# Shaping a nanobody against a hemerythrin-like protein

The starting design is a nanobody resting on a mostly helical surface of its target, a hemerythrin-like domain-containing protein from unclassified Elusimicrobiota. Every structure and outcome here is computed; nothing comes from a binding measurement.

Target: MSMQKLSWDQSYSVGVAELDSHHQELFKLLNHFLDLAGKDYKSEVVTEALTKMTQYACLHLDREEELLREHGYPNFAGHKEQHARYKAKTVELCMGLMAGKSDTPAEIGSFLRDWWNGHVLKNDMEYKSFLNEKGVR

Starting nanobody: QVQLVESGGGLVQAGGSLRLSCGASGTISSFFYMGWYRQASGKQRELVASIVAAGLLHYADSVKGRFTISRDNAKNTVYLQMNSLKPEDTAVYYCKAARLRGNRPIDYWGQGTQVTVSS

Backbone model:
Amino acid sequence: MSMQKLSWDQSYSVGVAELDSHHQELFKLLNHFLDLAGKDYKSEVVTEALTKMTQYACLHLDREEELLREHGYPNFAGHKEQHARYKAKTVELCMGLMAGKSDTPAEIGSFLRDWWNGHVLKNDMEYKSFLNEKGVR
Amino acid sequence: QVQLVESGGGLVQAGGSLRLSCGASGTISSFFYMGWYRQASGKQRELVASIVAAGLLHYADSVKGRFTISRDNAKNTVYLQMNSLKPEDTAVYYCKAARLRGNRPIDYWGQGTQVTVSS
Repeated sequence: MSMQKLSWDQSYSVGVAELDSHHQELFKLLNHFLDLAGKDYKSEVVTEALTKMTQYACLHLDREEELLREHGYPNFAGHKEQHARYKAKTVELCMGLMAGKSDTPAEIGSFLRDWWNGHVLKNDMEYKSFLNEKGVR
Repeated sequence: QVQLVESGGGLVQAGGSLRLSCGASGTISSFFYMGWYRQASGKQRELVASIVAAGLLHYADSVKGRFTISRDNAKNTVYLQMNSLKPEDTAVYYCKAARLRGNRPIDYWGQGTQVTVSS
């Protein structure tokens, strides 16, 4: 299936070195999951990869929200809501996986790839100039 | 072989609180899914709260803001803190742990603990 990976390059930079490094690691973890979800690997290997990515993602989202809140980002509530929707959809898909749906790993992979690509390139990019103006780089 | 044992149930007045515990004989951090379910007399078992992918929380609408699921990996225990209890919360509460083998869930269930909320 077309489980196209994400390759971080400078066009993904949100102007904050710490957050850029998180996004790079997230892309690596996501790509590992995509490899497993697109192949016939054992399910515990697939769910372990998903768990590691999800744990890292939650730590990153918490840190990102902390930075935005600390500096008074005007659209903090809207940005946090997008993170909440990501978490809610991830729960929905993971519960489907636990119900034994045969297509669920690939569906999860497609969601994660599209969500992270769009979120970083659009929504995270919106805070770039704001944080840089506050001296956060 | 994983065994789950619930405790903390009992009789409580409406508006009161209870904390349920689910102790595991195996390592709970290895489970993709941990959750609490409840079954009222004559009704189907329903999901109350869950932890998926070792960190994402989900709550049934009827318990949001009142119940909190958590886990302590060091004690191999999952908790359900139940506040502002209502008579409608009366049920047998079950702990579930799950992981996949192939495309099939392997589920472990506790024996259940009774929670009775009096008006």

Numbering is sequential along each chain, without an antibody scheme. In CDR1, Phe32 nestles among target Thr47, Leu50, Cys94 and Met98. CDR2 covers a neighbouring patch including target Thr54, Cys58 and Val91, while CDR3 makes backbone hydrogen bonds to target Ser43. Each design is compared with the baseline, the best so far.

## Design 1

Problem: What does A54S do in CDR2?

Solution: It ranks far worse. Ala54 rests against target Gln55, but with serine the nanobody cannot be placed reliably. The added hydroxyl may give up water without finding a hydrogen-bond partner.

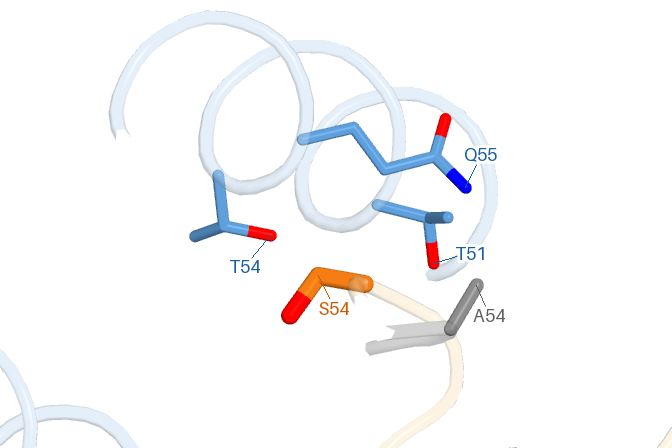
A54S beside target Thr51, Thr54 and Gln55, with the old side chain gray, the new one orange and target residues blue. In every panel, a dashed line is a polar contact in that particular model; the discussion ignores those that don't recur across predictions.

## Design 2

Problem: How does F32N+L100F, spanning CDR1 and CDR3, fare?

Solution: It is predicted to diminish binding greatly. Phe32 and Leu100 both touch target Thr47 and Met98; the mutant has no dependable placement. Polar asparagine probably replaces a hydrophobic ring poorly, although the pair cannot separate the two effects.

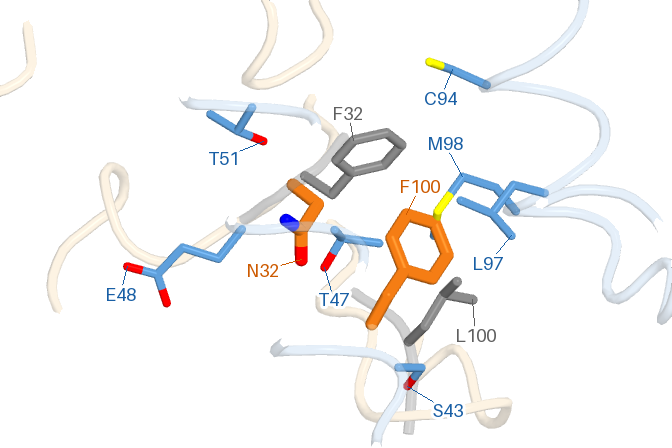
F32N+L100F laid onto the earlier pose, near target Thr47, Cys94 and Met98.

## Design 3

Problem: What follows from N103G in CDR3?

Solution: The design ranks far better and becomes the baseline. Asn103 has no stable target contact, whereas Gly103 forms a hydrogen bond with target Lys42, backbone to backbone. Glycine's flexibility may let the loop settle more comfortably, even though binder Pro105 leaves target Ala99.

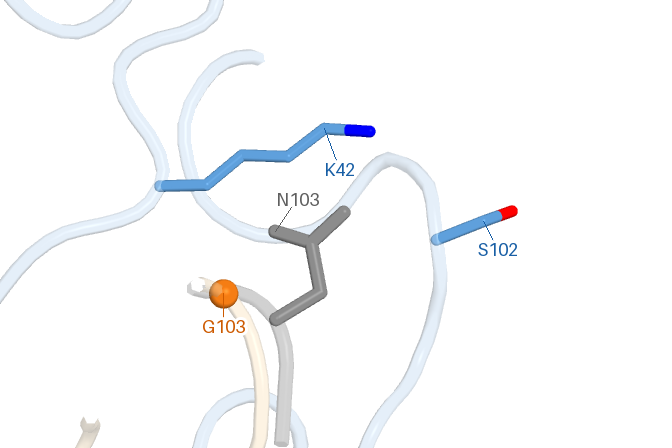
N103G with target Lys42 and Ser102.

## Design 4

Problem: Does F32L+V52I, in CDR1 and CDR2, help or hurt?

Solution: It is expected to hurt badly. Leu32 keeps the ring's partners, Ile52 adds target Met95 to Val91 and Cys94, and binder Pro105 loses target Gly100. These small differences hardly explain the drop, though leucine may fill the space less completely than phenylalanine.

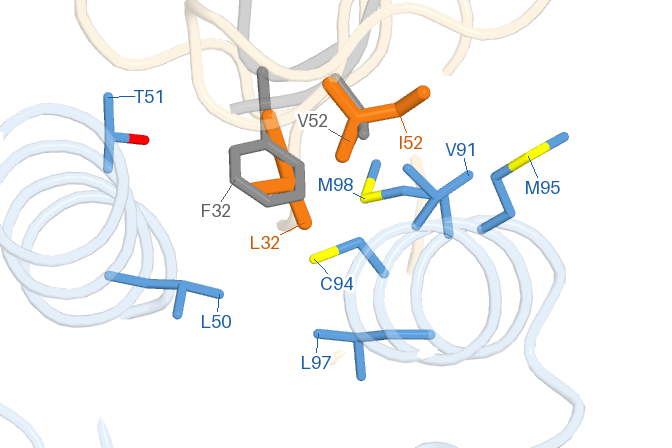
F32L+V52I among target Leu50, Val91, Cys94 and Met95.

## Design 5

Problem: Where does Y33V+L100F, in CDR1 and CDR3, rank?

Solution: It ranks better, and both mutations join the baseline. Tyr33 only grazes target Met95 and Met98, while Val33 sits against Met95, which binder Val52 now reaches too. Phe100 retains leucine's contacts with target Thr47 and Leu97 and adds Lys42, Ser43 and Met98; binder Pro105 loses target Gly100. Either the compact valine or the broader ring could improve the fit.

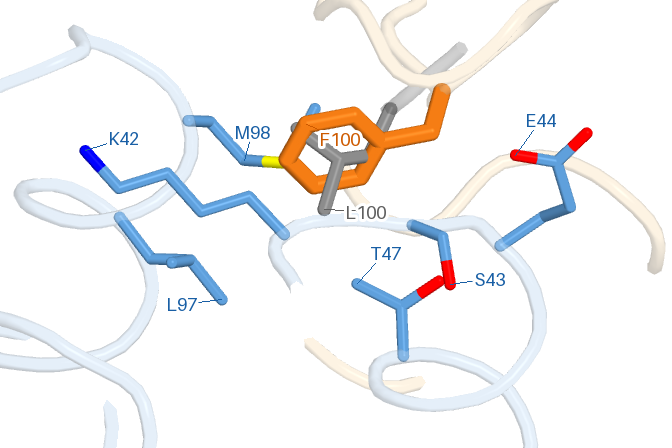
L100F near target Lys42, Ser43, Thr47, Leu97 and Met98.

## Design 6

Problem: What does V52I do alone?

Solution: The ranking barely moves, so valine stays. Both side chains touch target Val91, Cys94 and Met95. This points to F32L as the likely liability in Design 4, although the baseline has since changed.

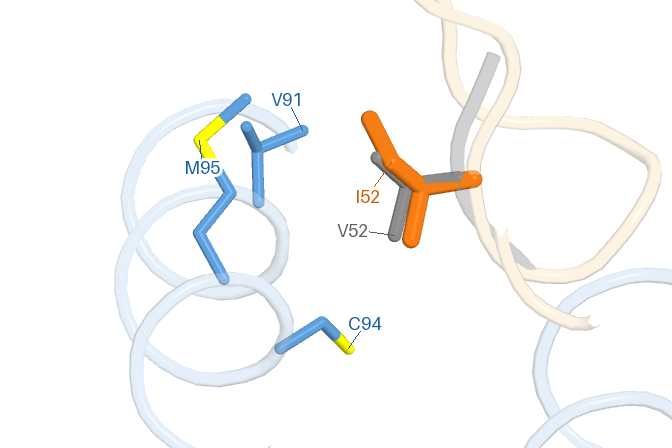
V52I against target Val91, Cys94 and Met95.

## Design 7

Problem: How does CDR2 respond to A53K+L56D?

Solution: Predicted binding falls sharply. In the baseline, Ala53 meets target Thr54, and Leu56 lies across target Thr54, Cys58, Lys87, Thr90 and Val91. The mutant finds no convincing arrangement. Burying charges on this largely uncharged patch is probably costly, even with a target lysine nearby.

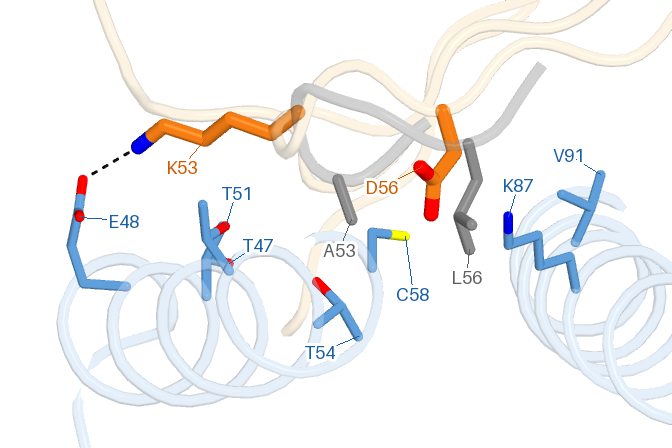
A53K+L56D near target Thr54, Cys58, Lys87 and Val91.

## Design 8

Problem: What is the effect of F32R+L56Y?

Solution: It ranks far worse. Phe32 beside target Leu50 and Leu56 beside target Cys58 are both replaced, and the docking becomes uncertain. Arginine's charge, tyrosine's bulk or both may disrupt hydrophobic packing.

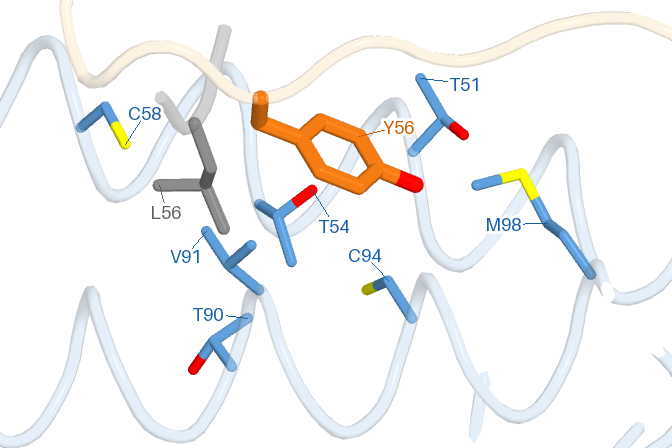
L56Y with target Thr54, Cys58, Thr90 and Val91.

## Design 9

Problem: How does H58Y in CDR2 compare?

Solution: It comes out about level and is not kept. His58 leans on target Val91, which tyrosine only brushes, while binder Val33 gains target Met98. These changes may offset each other.

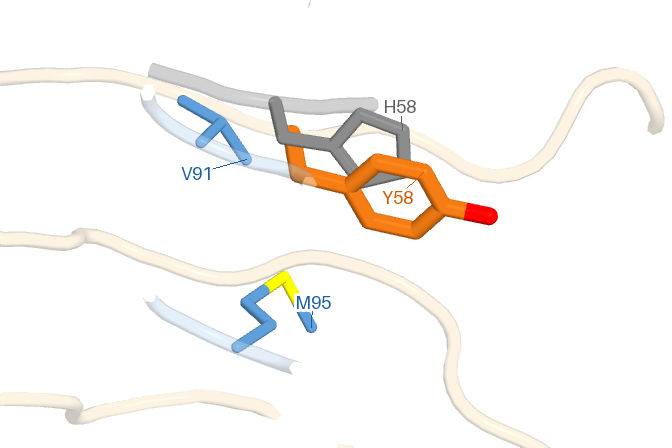
H58Y beside target Val91 and Met95.

## Design 10

Problem: What happens with L57P in CDR2?

Solution: It is predicted to boost binding and enters the baseline. Leucine and proline alike merely skim target Val91, but their neighbours rearrange. Binder Val33 gains target Met98, binder Ser50 replaces Val52 against target Met95, binder Ala53 moves from target Thr54 to Thr51, and binder Ala54 leaves target Gln55. The benefit therefore seems indirect, perhaps through loop shape.

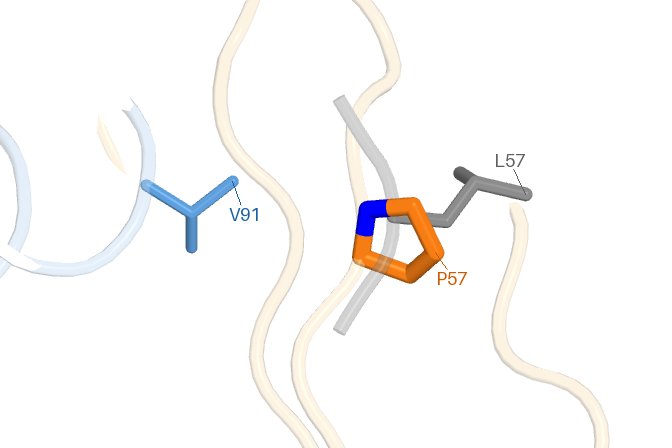
L57P next to target Val91.

## Design 11

Problem: What does P57G do at that same position?

Solution: The two rank about equally, and proline remains. Glycine also makes only glancing contact with target Val91. Since a flexible residue matches a rigid one, the earlier gain more likely reflects removing leucine than stiffening the loop.

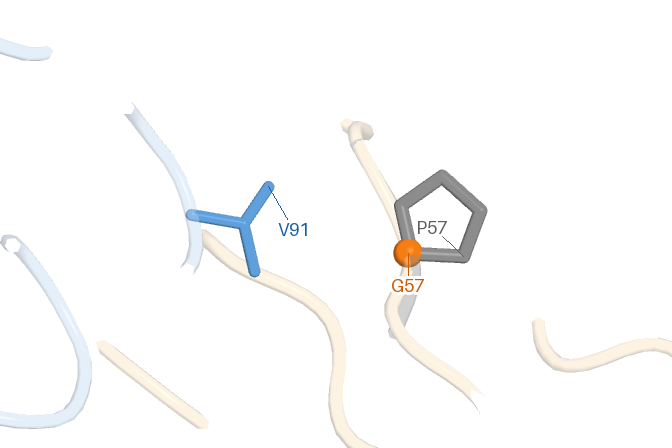
P57G next to target Val91.

## Design 12

Problem: How does V33G+A54F fare?

Solution: A large loss of binding is predicted. Val33 touches target Met98 and Ala54 touches target Thr54, but the mutant yields no trustworthy complex. Glycine removes a packing side chain, while phenylalanine may crowd the target helix; either could be responsible.

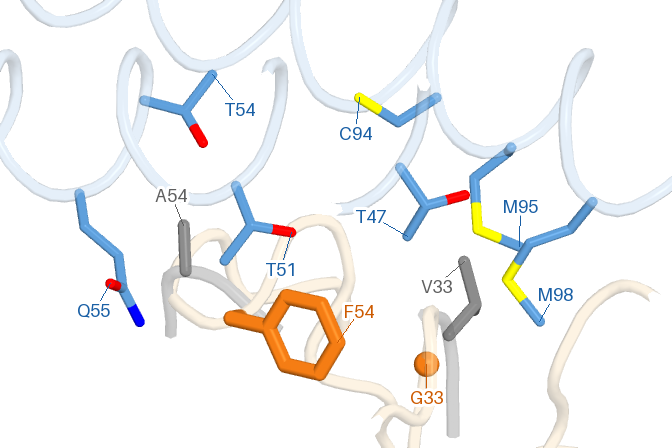
V33G+A54F near target Thr54, Gln55, Met95 and Met98.

## Design 13

Problem: What comes of F32Y in CDR1?

Solution: It ranks far worse. Tyrosine keeps target Thr47, Leu50 and Cys94 but loses Met98, and the nanobody shifts. Binder Phe100 loses target Lys42 and Met98, and binder Ser50 loses target Met95. New contacts, including a Phe100 backbone hydrogen bond to target Ser43, do not compensate. The hydrophobic site apparently accommodates the extra hydroxyl poorly.

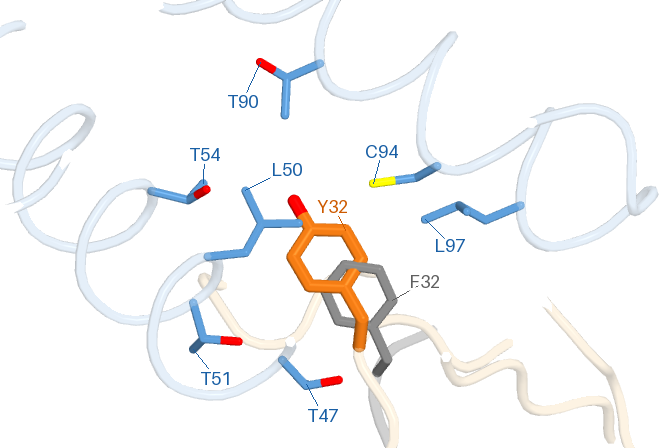
F32Y among target Thr47, Leu50 and Cys94.

## Design 14

Problem: How does H58Y compare now that Pro57 is present?

Solution: Predicted binding is essentially unchanged, so histidine stays. Either ring now rests on target Met95, suggesting that the two serve similarly here.

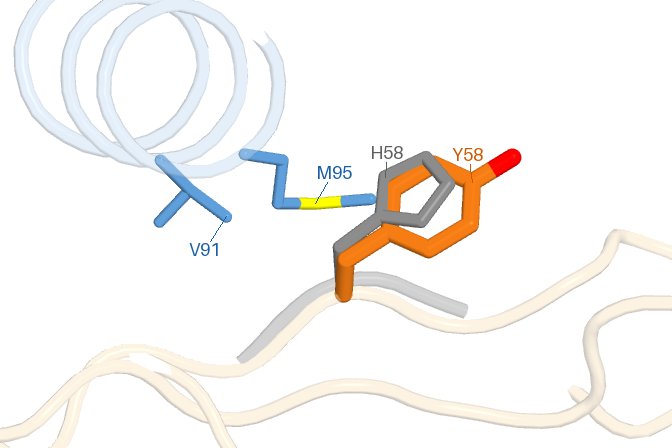
H58Y with target Val91 and Met95.

## Design 15

Problem: What does V33Y, restoring the starting residue, do?

Solution: It is expected to hurt, and valine is retained. Both residues touch target Met98, but binder Ser50, Ala98 and Phe100 lose target Met95, Met98 and Ser43, respectively. Binder Gly102 and Gly103 gain backbone hydrogen bonds to target Lys42, and binder Arg99 gains packing against target Glu44, without making up the difference. The larger ring may disturb its neighbours, supporting a contribution from valine in Design 5.

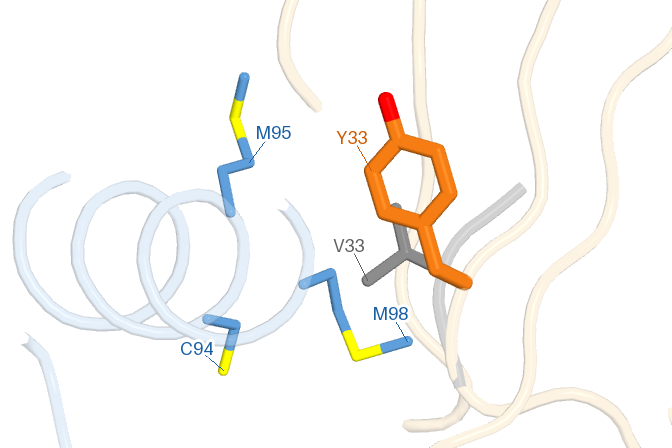
V33Y near target Cys94, Met95 and Met98.

## The resulting nanobody

The best overall is Design 10, carrying Y33V+L57P+L100F+N103G. It ranks far better than the start, with a confidently predicted interface.

Final nanobody: QVQLVESGGGLVQAGGSLRLSCGASGTISSFFVMGWYRQASGKQRELVASIVAAGLPHYADSVKGRFTISRDNAKNTVYLQMNSLKPEDTAVYYCKAARFRGGRPIDYWGQGTQVTVSS

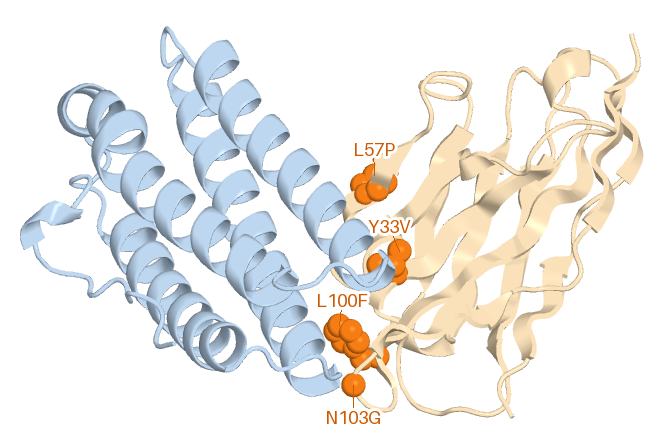
The whole final complex, with the target pale blue, the binder pale orange and side chains differing from the start as orange spheres.

## What this target wants

The predictions favor hydrophobic packing on the target helices. Binder Phe32 sits against target Leu50, Cys94 and Met98, and every design replacing it ranks far worse. Valine or isoleucine at binder position 52 covers target Val91 and Cys94, with binder Leu56 reaching target Cys58. Binder Phe100 spans the target's loop and helices, though its benefit is never isolated. Binder Arg99 and Arg101 add modelled salt bridges to target Glu44.

Around this core, the predictions favor compact binder residues: valine at 33, alanine at 54, proline or glycine at 57, and glycine at 103. They argue against adding a hydroxyl at 32 or 54. On the weaker evidence of paired mutations, they also discourage charge at 32, 53 and 56, and large rings at 54 and 56.